Student: The target is a DUF523 domain-containing protein from Peptostreptococcaceae: MRKPKIVVSECLYGTKCRYDGQGYNDKVIQSLKDYVDIQTVCPELAIGLSIPREPIRIEMNKENEEYRLIDYNSKNDYTNQMTEFSEEFINGLDDIDGFILKSRSPTCGLKDAKVYYCGNKCSIRSNENGFFSQKIIDKYDYLPIENEGRLKNYNIRDNFFTRIFFIPELYN

The starting design is a 71-residue minibinder: MDRAEELAKLLKDAGDPKEFFRRAKEIIKELKESGELTEEEYERLDEIIDEAAEFVAEIRREFREEEEEER

The two are predicted to dock like this:
Amino acid sequence: MRKPKIVVSECLYGTKCRYDGQGYNDKVIQSLKDYVDIQTVCPELAIGLSIPREPIRIEMNKENEEYRLIDYNSKNDYTNQMTEFSEEFINGLDDIDGFILKSRSPTCGLKDAKVYYCGNKCSIRSNENGFFSQKIIDKYDYLPIENEGRLKNYNIRDNFFTRIFFIPELYN
Amino acid sequence: MDRAEELAKLLKDAGDPKEFFRRAKEIIKELKESGELTEEEYERLDEIIDEAAEFVAEIRREFREEEEEER
């Protein structure tokens, strides 16, 4: 009888791995750990970014609408490293039943990441997926994928829980 | 296998747990009536849905009790 296994953004699991050195001890996730197996990931640390670090963001090229993952201050481009890591991480996953990813992150956001033009301080979009989370969605859109903010809503949380406990039973 | 993913997709936006499992039951009944499930497959899925519903109800109760105790 296998517990559901979920992937959780590492900063939501108490680790101080955000760009500013912060971490969150999310109550829903703390309660969930008794009922599921949790695997954590911090894509930004995985590609070698430091703590603390300057925040990265999604920038769009006006001419071709290509998205890049950019450190605004240094202008370093992390798009290729993040894409490569995301693909490797996904290829290494086994028996995953769901995901809880950090809201509004240019890496882990779910329809809530901001996009900027190069050099602009104001976003031009605020409804995109992060680079890591887009790869997760591309492969696992049949699985429950949520963020910590939405899980504060009891109805959304109940649906998420129901799905992570139902789906593994279909594979017995 | 495709059927498991298909069912998971169809239930993606179901409401509370009661609605979720009611819709799951409706879907497998429709699939049996259309000939897409054998009677044996239908009965197995029907049992799985009942077992999952009991398990989810138990987990929800325990989770709510933990939240109340943290006050």

Where does it sit?

Tutor: Its three helices meet a mostly helical site, including target residues Lys27 to Tyr35 and Lys152 to Tyr171, with Tyr142 on a nearby loop. All structures and outcomes here are computational predictions, not experimental measurements.

Student: Binder loop residue Asp13 only grazes target Asn159. How does Asp13 to Pro fare?

Tutor: Worse than the start, by prediction. Proline packs against Asn159, but binder Lys12 loses its packing on target Arg163. The rigid ring may constrain the loop and displace its neighbor.

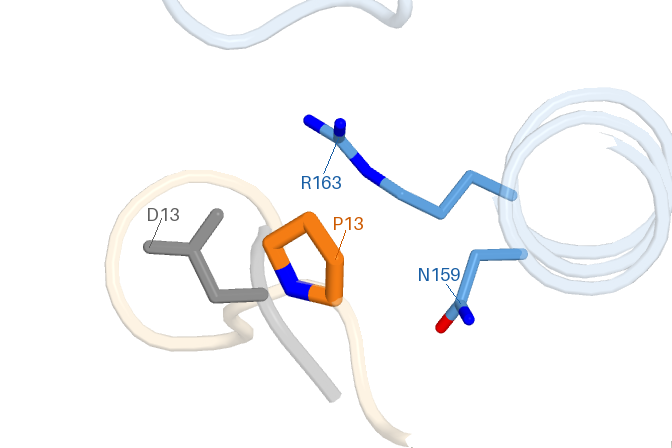
Binder Asp13 to Pro near target Asn159 and Arg163, with the old side chain gray, the new one orange and target residues blue. Each close-up shows one of several predicted models, with close polar atoms joined by dashes; the discussion ignores those that don't recur across predictions.

Student: Ala8 in helix 1 touches target Ile167, and Phe20 in helix 2 contacts target Thr162, Arg163 and Phe166. Is Ala8 to Ile with Phe20 to Asp beneficial, detrimental or neutral?

Tutor: Highly detrimental in the prediction, with no reliable binding arrangement. Burying a charge in place of a ring is a plausible cause, though isoleucine could also crowd the interface.

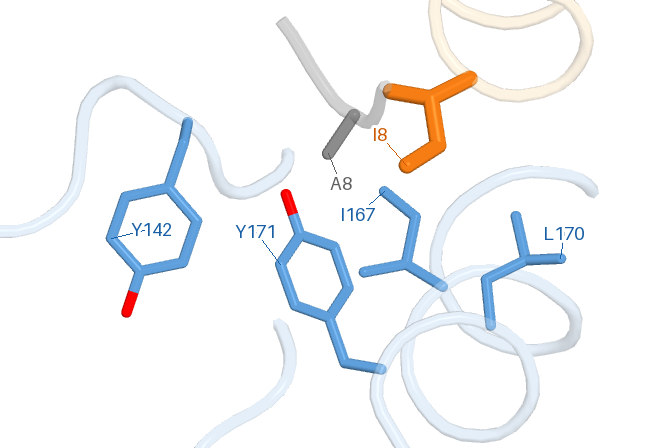
Ala8 to Ile, with target Tyr142, Ile167, Leu170 and Tyr171.

Student: What about Ala8 to Val, Lys12 to Val and Phe21 to Tyr? The originals touch target Ile167, Arg163, and Thr162 plus Phe166, respectively.

Tutor: Together they tend to spoil predicted binding, and the mutant's placement is uncertain. Valine favors helices less than alanine or lysine does, which may contribute, but no single mutation can be blamed.

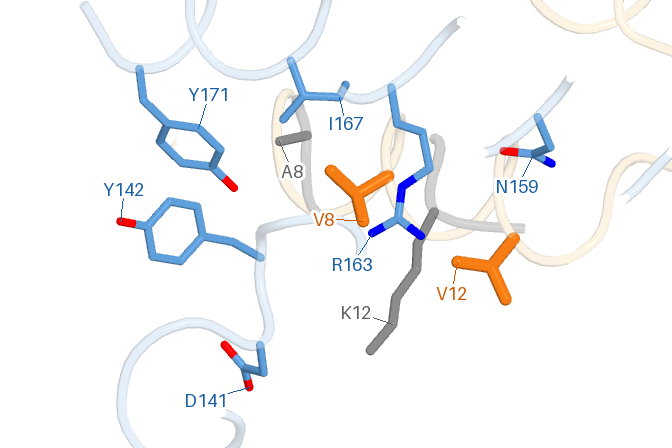
Ala8 to Val and Lys12 to Val, with target Asp141, Tyr142, Asn159, Arg163, Ile167 and Tyr171.

Student: Leu7 rests on target Phe166 and Leu170, while Glu67 in helix 3 forms a salt bridge with target Arg157. True or false: Leu7 to Ile with Glu67 to Phe favors binding.

Tutor: True, as modelled, and this becomes the best design so far. Ile7 keeps only the Leu170 contact, while Phe67 lies against target Val28 and Arg157. Covering nonpolar surface may outweigh an exposed salt bridge, although neither mutation is tested alone.

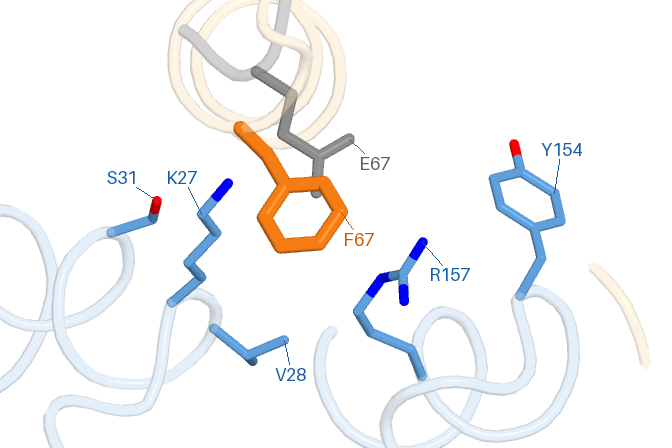
Glu67 to Phe, with target Lys27, Val28, Ser31, Tyr154 and Arg157.

Student: Lys12 now hydrogen-bonds to target Asp141's backbone and contacts Asn159 and Arg163. Phe55 in helix 3 covers target Met1 and Phe165. Would Lys12 to Thr with Phe55 to Ile loosen the hold?

Tutor: Yes, the predicted hold loosens. Ile55 keeps both partners, but Thr12 retains only Arg163, and binder Phe21 loses target Phe166. Threonine is probably too short to reach Asp141.

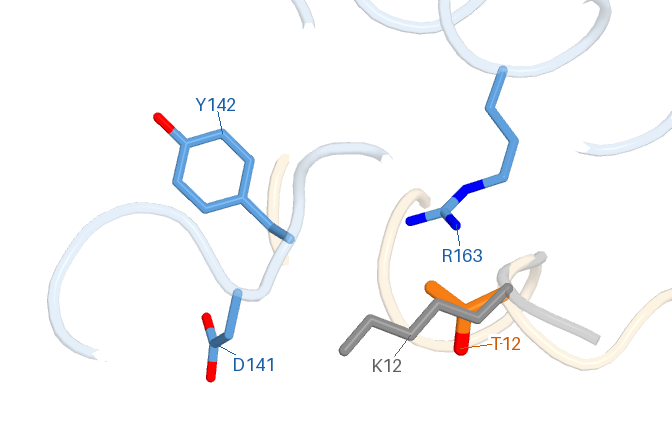
Lys12 to Thr, with target Asp141, Tyr142 and Arg163.

Student: Take Leu11 to Asp, Arg44 to Tyr and Phe55 to Tyr. Leu11 in helix 1 meets target Phe166, Arg44 hydrogen-bonds to target Asn172's backbone, and Phe55 covers Met1 and Phe165. Gain, loss or neutral?

Tutor: A large predicted loss, leaving no trustworthy placement. A carboxylate beside the nonpolar Phe166 is my main suspect, though the tyrosines could contribute.

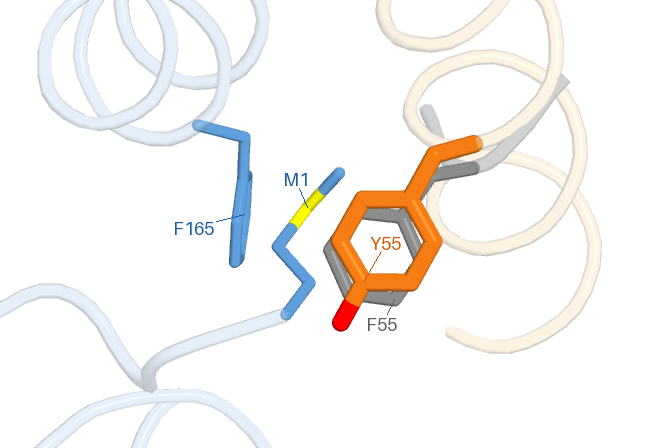
Phe55 to Tyr, with target Met1 and Phe165.

Student: How does Leu11 to Ser with Phe67 to Asp compare with the best design so far? The originals contact target Phe166, and Val28 plus Arg157, respectively.

Tutor: It is predicted to fare far worse, without a dependable bound structure. Both mutations make a large hydrophobic side chain small and polar, presumably weakening two separate patches.

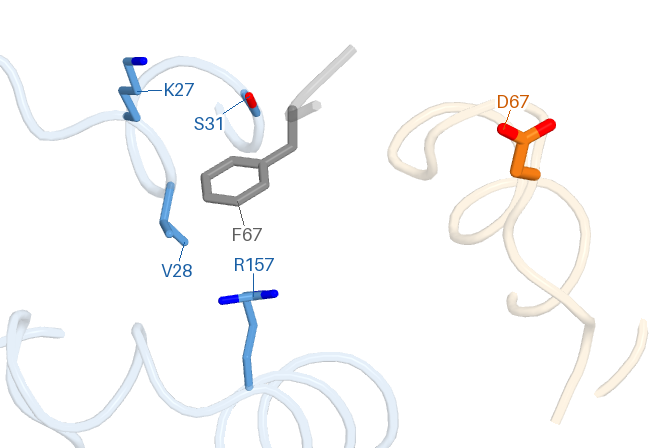
Phe67 to Asp, laid onto the earlier design's pose, with target Lys27, Val28, Ser31 and Arg157.

Student: In helix 3, Arg64 just brushes target Asp158, and Glu66 target Ser31. Which label fits Arg64 to Asn with Glu66 to Ile?

Tutor: Neutral, by prediction, so neither is kept. Asn64 skims target Tyr154, and Ile66 skims target Lys27 and Ser31. Trading glancing contacts apparently changes little.

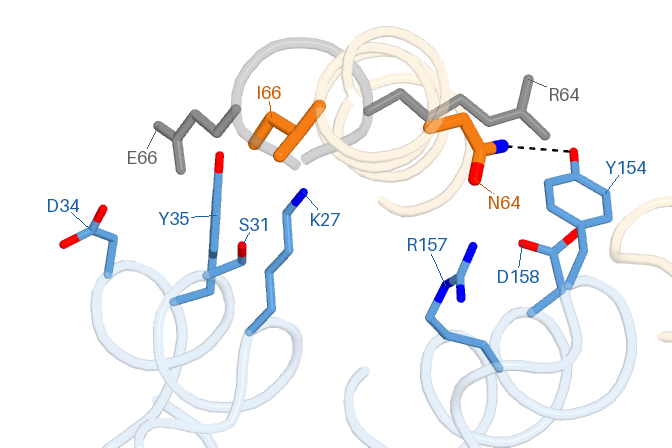
Glu66 to Ile and Arg64 to Asn, with target Lys27, Ser31, Asp34, Tyr35, Tyr154, Arg157 and Asp158.

Student: The backbone of loop residue Ala14 hydrogen-bonds to target Asn159. Arg60 in helix 3 bonds to target Tyr154 and forms a salt bridge with Asp158. Does Ala14 to Gln with Arg60 to Ile improve or spoil binding?

Tutor: It tends to improve predicted binding, and both are carried forward. Gln14 preserves the backbone bond, while Ile60 packs against target Asp158 and Phe161. Nonpolar packing may be worth more here than the polar bonds, though Gln14 could share the credit.

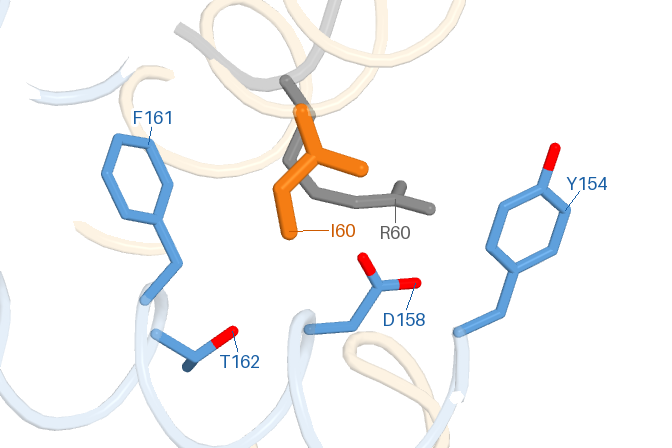
Arg60 to Ile, with target Tyr154, Asp158, Phe161 and Thr162.

Student: Glu5 in helix 1 leans on target Tyr142. In the tail, Glu70 and Arg71 graze target Lys27 and Tyr154, respectively. True or false: Glu5 to Asp, Glu70 to Asp and Arg71 to Leu together favor binding.

Tutor: False; they are predicted to disfavor it. Asp5 adds hydrogen bonds to target Tyr171, Asp70 pairs with Lys27, and Leu71 finds no stable partner. However, binder Ile59 loses target Phe161, and binder Phe63 loses target Val28 and Arg157. The new polar bonds seemingly cannot compensate.

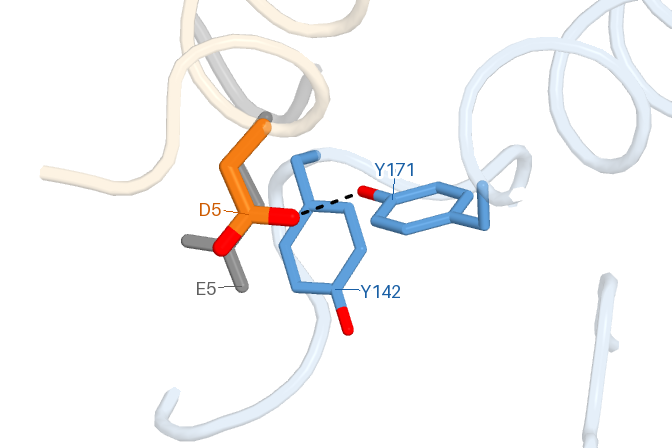
Glu5 to Asp, with target Tyr142 and Tyr171.

Student: Would Leu31 to Met, Ala52 to Val and Ile59 to Leu loosen the hold? Binder Leu31 in helix 2 has no lasting target contact. In helix 3, Ala52 touches target Phe166, and Ile59 touches target Tyr35, Phe161 and Phe165.

Tutor: No, the modelled hold tightens, and all three stay. Val52 reaches target Phe165 and Glu169 as well as Phe166, Leu59 keeps the same partners, and Met31 remains off the interface. Valine may fill spare room, but its effect isn't isolated. Binder Phe63 loses Val28 and Arg157 here too, so that loss need not be decisive.

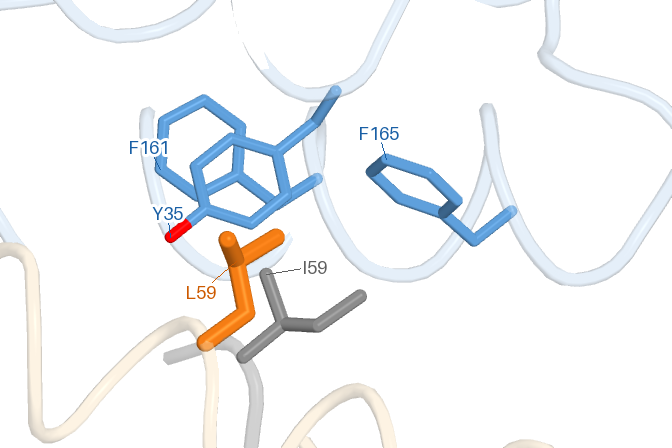
Ile59 to Leu, with target Tyr35, Phe161 and Phe165.

Student: Lys12 contacts target Asp141 and Arg163, and Phe20 spans target Thr162, Arg163 and Phe166. Is Lys12 to Thr with Phe20 to Gln a gain, a loss or neutral?

Tutor: A large computed loss. Both replacements make only faint contact, and binder Gln14 loses its bond to target Asn159. Glutamine is uncharged, so the trouble may be losing the ring itself, compounded by shortening Lys12.

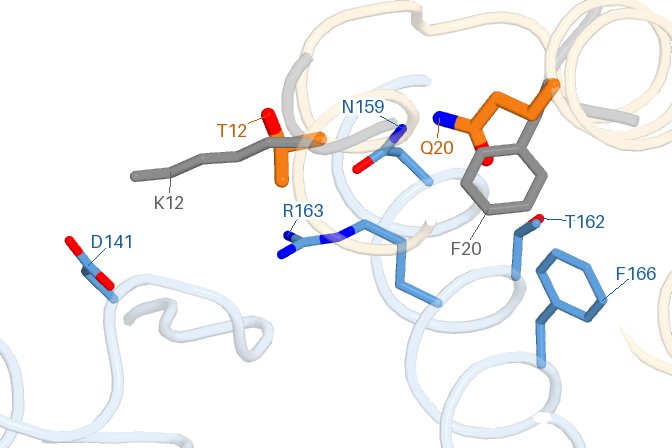
Phe20 to Gln and Lys12 to Thr, with target Asp141, Asn159, Thr162, Arg163 and Phe166.

Student: Asp13 now has no persistent target contact. How does Asp13 to Pro fare in this background?

Tutor: Worse, according to the prediction. Proline brushes target Asn159 and Arg163, and binder Lys12 again loses its Arg163 packing. A residue can evidently matter without touching the target, perhaps through loop shape.

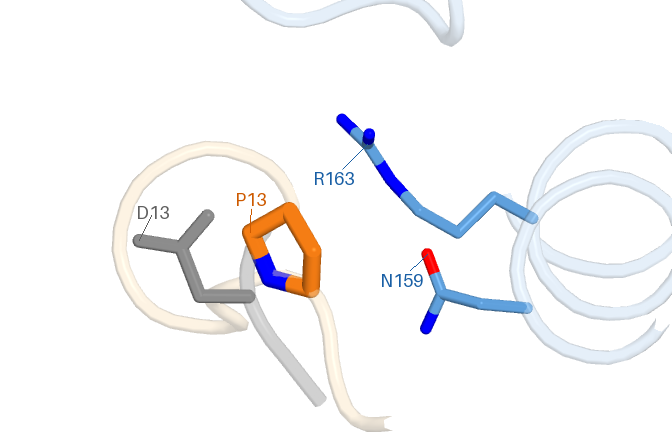
Asp13 to Pro, with target Asn159 and Arg163.

Student: Glu68 in the tail makes marginal contact with target Tyr154. Is Glu68 to Gly beneficial, detrimental or neutral?

Tutor: Beneficial, as predicted, giving a new best design so far. Glycine makes no lasting contact, but binder Glu69 now packs on Tyr154 and forms a salt bridge with target Arg157. Added flexibility probably lets the tail turn toward them.

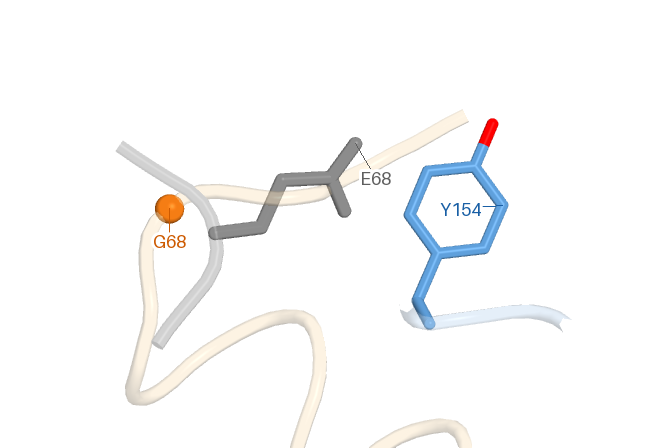
Glu68 to Gly, with target Tyr154.

Student: Neither Asp13 nor Glu70 holds on to the target now. Does Asp13 to Pro with Glu70 to Ser improve or spoil binding?

Tutor: It tends to spoil predicted binding. Ser70 stays free, Pro13 skims target Asn159 and Arg163, and binder Lys12 loses its bond to target Asp141. Given its record alone, proline is the likelier cause.

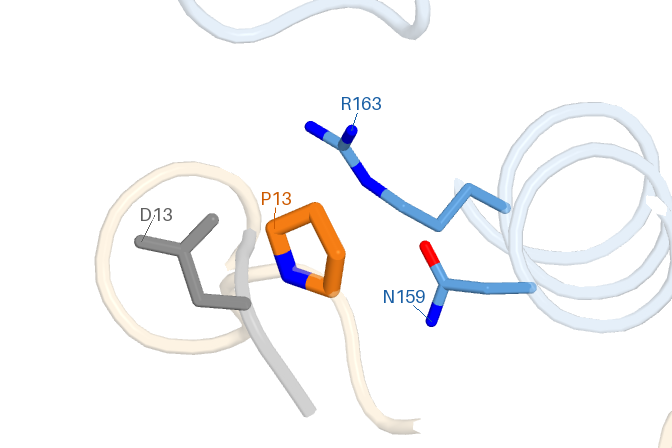
Asp13 to Pro, with target Asn159 and Arg163.

Student: Ile7 rests against target Leu170, and Phe21 against target Thr162. True or false: Ile7 to Asp with Phe21 to Gln favors binding.

Tutor: False; predicted binding suffers greatly. Asp7 hydrogen-bonds to target Tyr171 and Gln21 grazes Phe166, but binder Leu11, Lys12 and Pro17 lose contacts with target Phe166, Asp141 and Asp158, respectively. Some packing appears elsewhere, suggesting that these polar replacements shift the helices into a poorer fit.

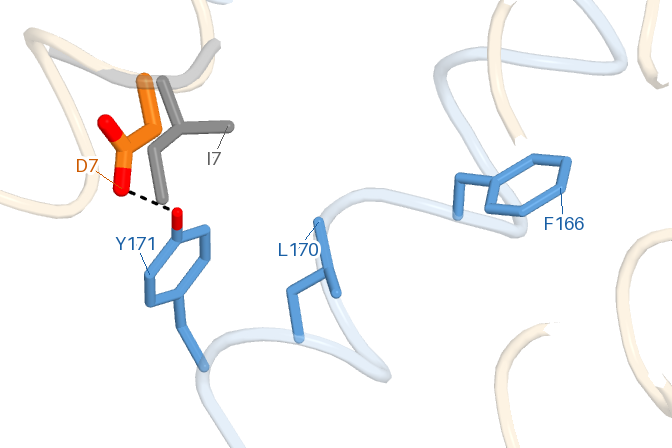
Ile7 to Asp, with target Phe166, Leu170 and Tyr171.

Student: Would Ala4 to Lys, Gln14 to Lys and Arg23 to Glu loosen the hold? Ala4 in helix 1 touches target Leu170 and Tyr171, Gln14's backbone bonds to target Asn159, and Arg23 in helix 2 is off the interface.

Tutor: Yes, it is expected to loosen. Yet Lys4 keeps both partners and adds a bond to Leu170's backbone, Lys14 retains its bond, and Glu23 stays clear. The contacts don't explain this result.

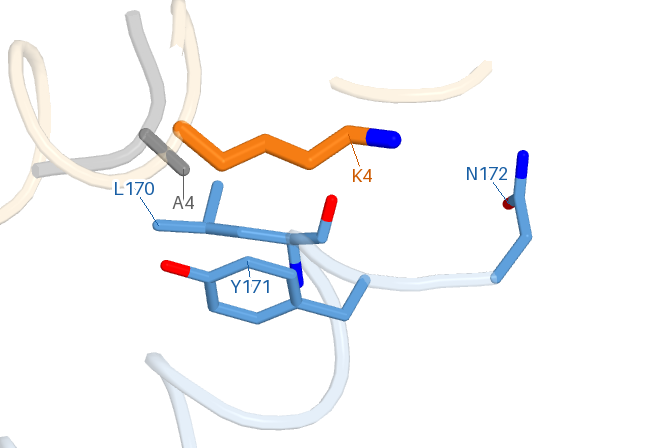
Ala4 to Lys, with target Leu170, Tyr171 and Asn172.

Student: Leu11 still packs against target Phe166. Is Leu11 to Ala a gain, a loss or neutral?

Tutor: A large predicted loss. Alanine no longer reaches the target. Since it is nonpolar and helix-friendly, leucine's bulk seems to be what matters, consistent with the mutants carrying aspartate or serine here.

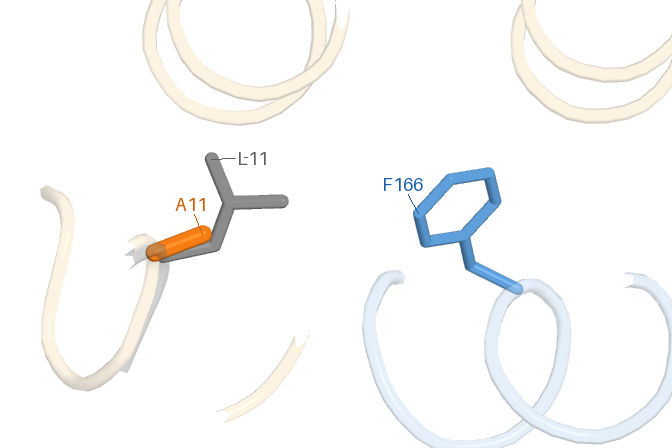
Leu11 to Ala, with target Phe166.

Student: Which design is best overall?

Tutor: The one carrying Ile7, Gln14, Met31, Val52, Leu59, Ile60, Phe67 and Gly68. It is predicted to bind far better than the start, with a confidently modelled interface: MDRAEEIAKLLKDQGDPKEFFRRAKEIIKEMKESGELTEEEYERLDEIIDEVAEFVAELIREFREEFGEER

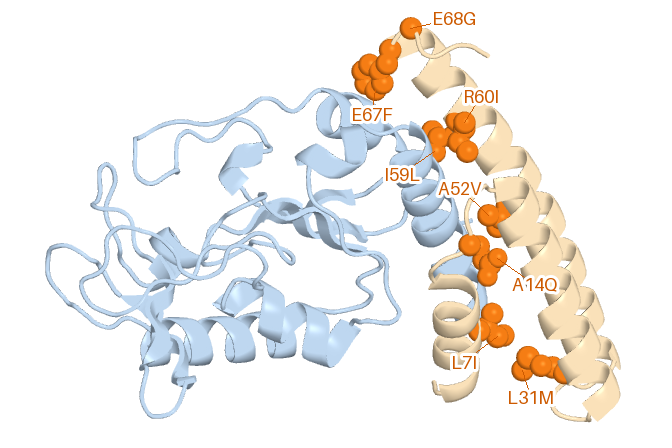
The final complex, with the target pale blue, the binder pale orange and side chains that differ from the start as orange spheres.

Student: So what does this target want from a binder?

Tutor: The predictions favor hydrophobic cover over target Phe161, Thr162, Phe165, Phe166 and Leu170. On the binder, the clearest need is a bulky nonpolar residue at 11. Mutants with several changes also support aromatic rings at 20, 21, 55 and 67, and aliphatic side chains at 7, 52, 59 and 60.

Around that core, they favor a long Lys12 reaching target Asp141, a backbone bond from position 14 to target Asn159, and a flexible Gly68 that lets binder Glu69 meet target Arg157. They disfavor proline at 13, shrinking Leu11, and polar replacements at 7, 11, 20, 21 or 67. Extra hydrogen bonds at the rim do not by themselves ensure better predicted binding.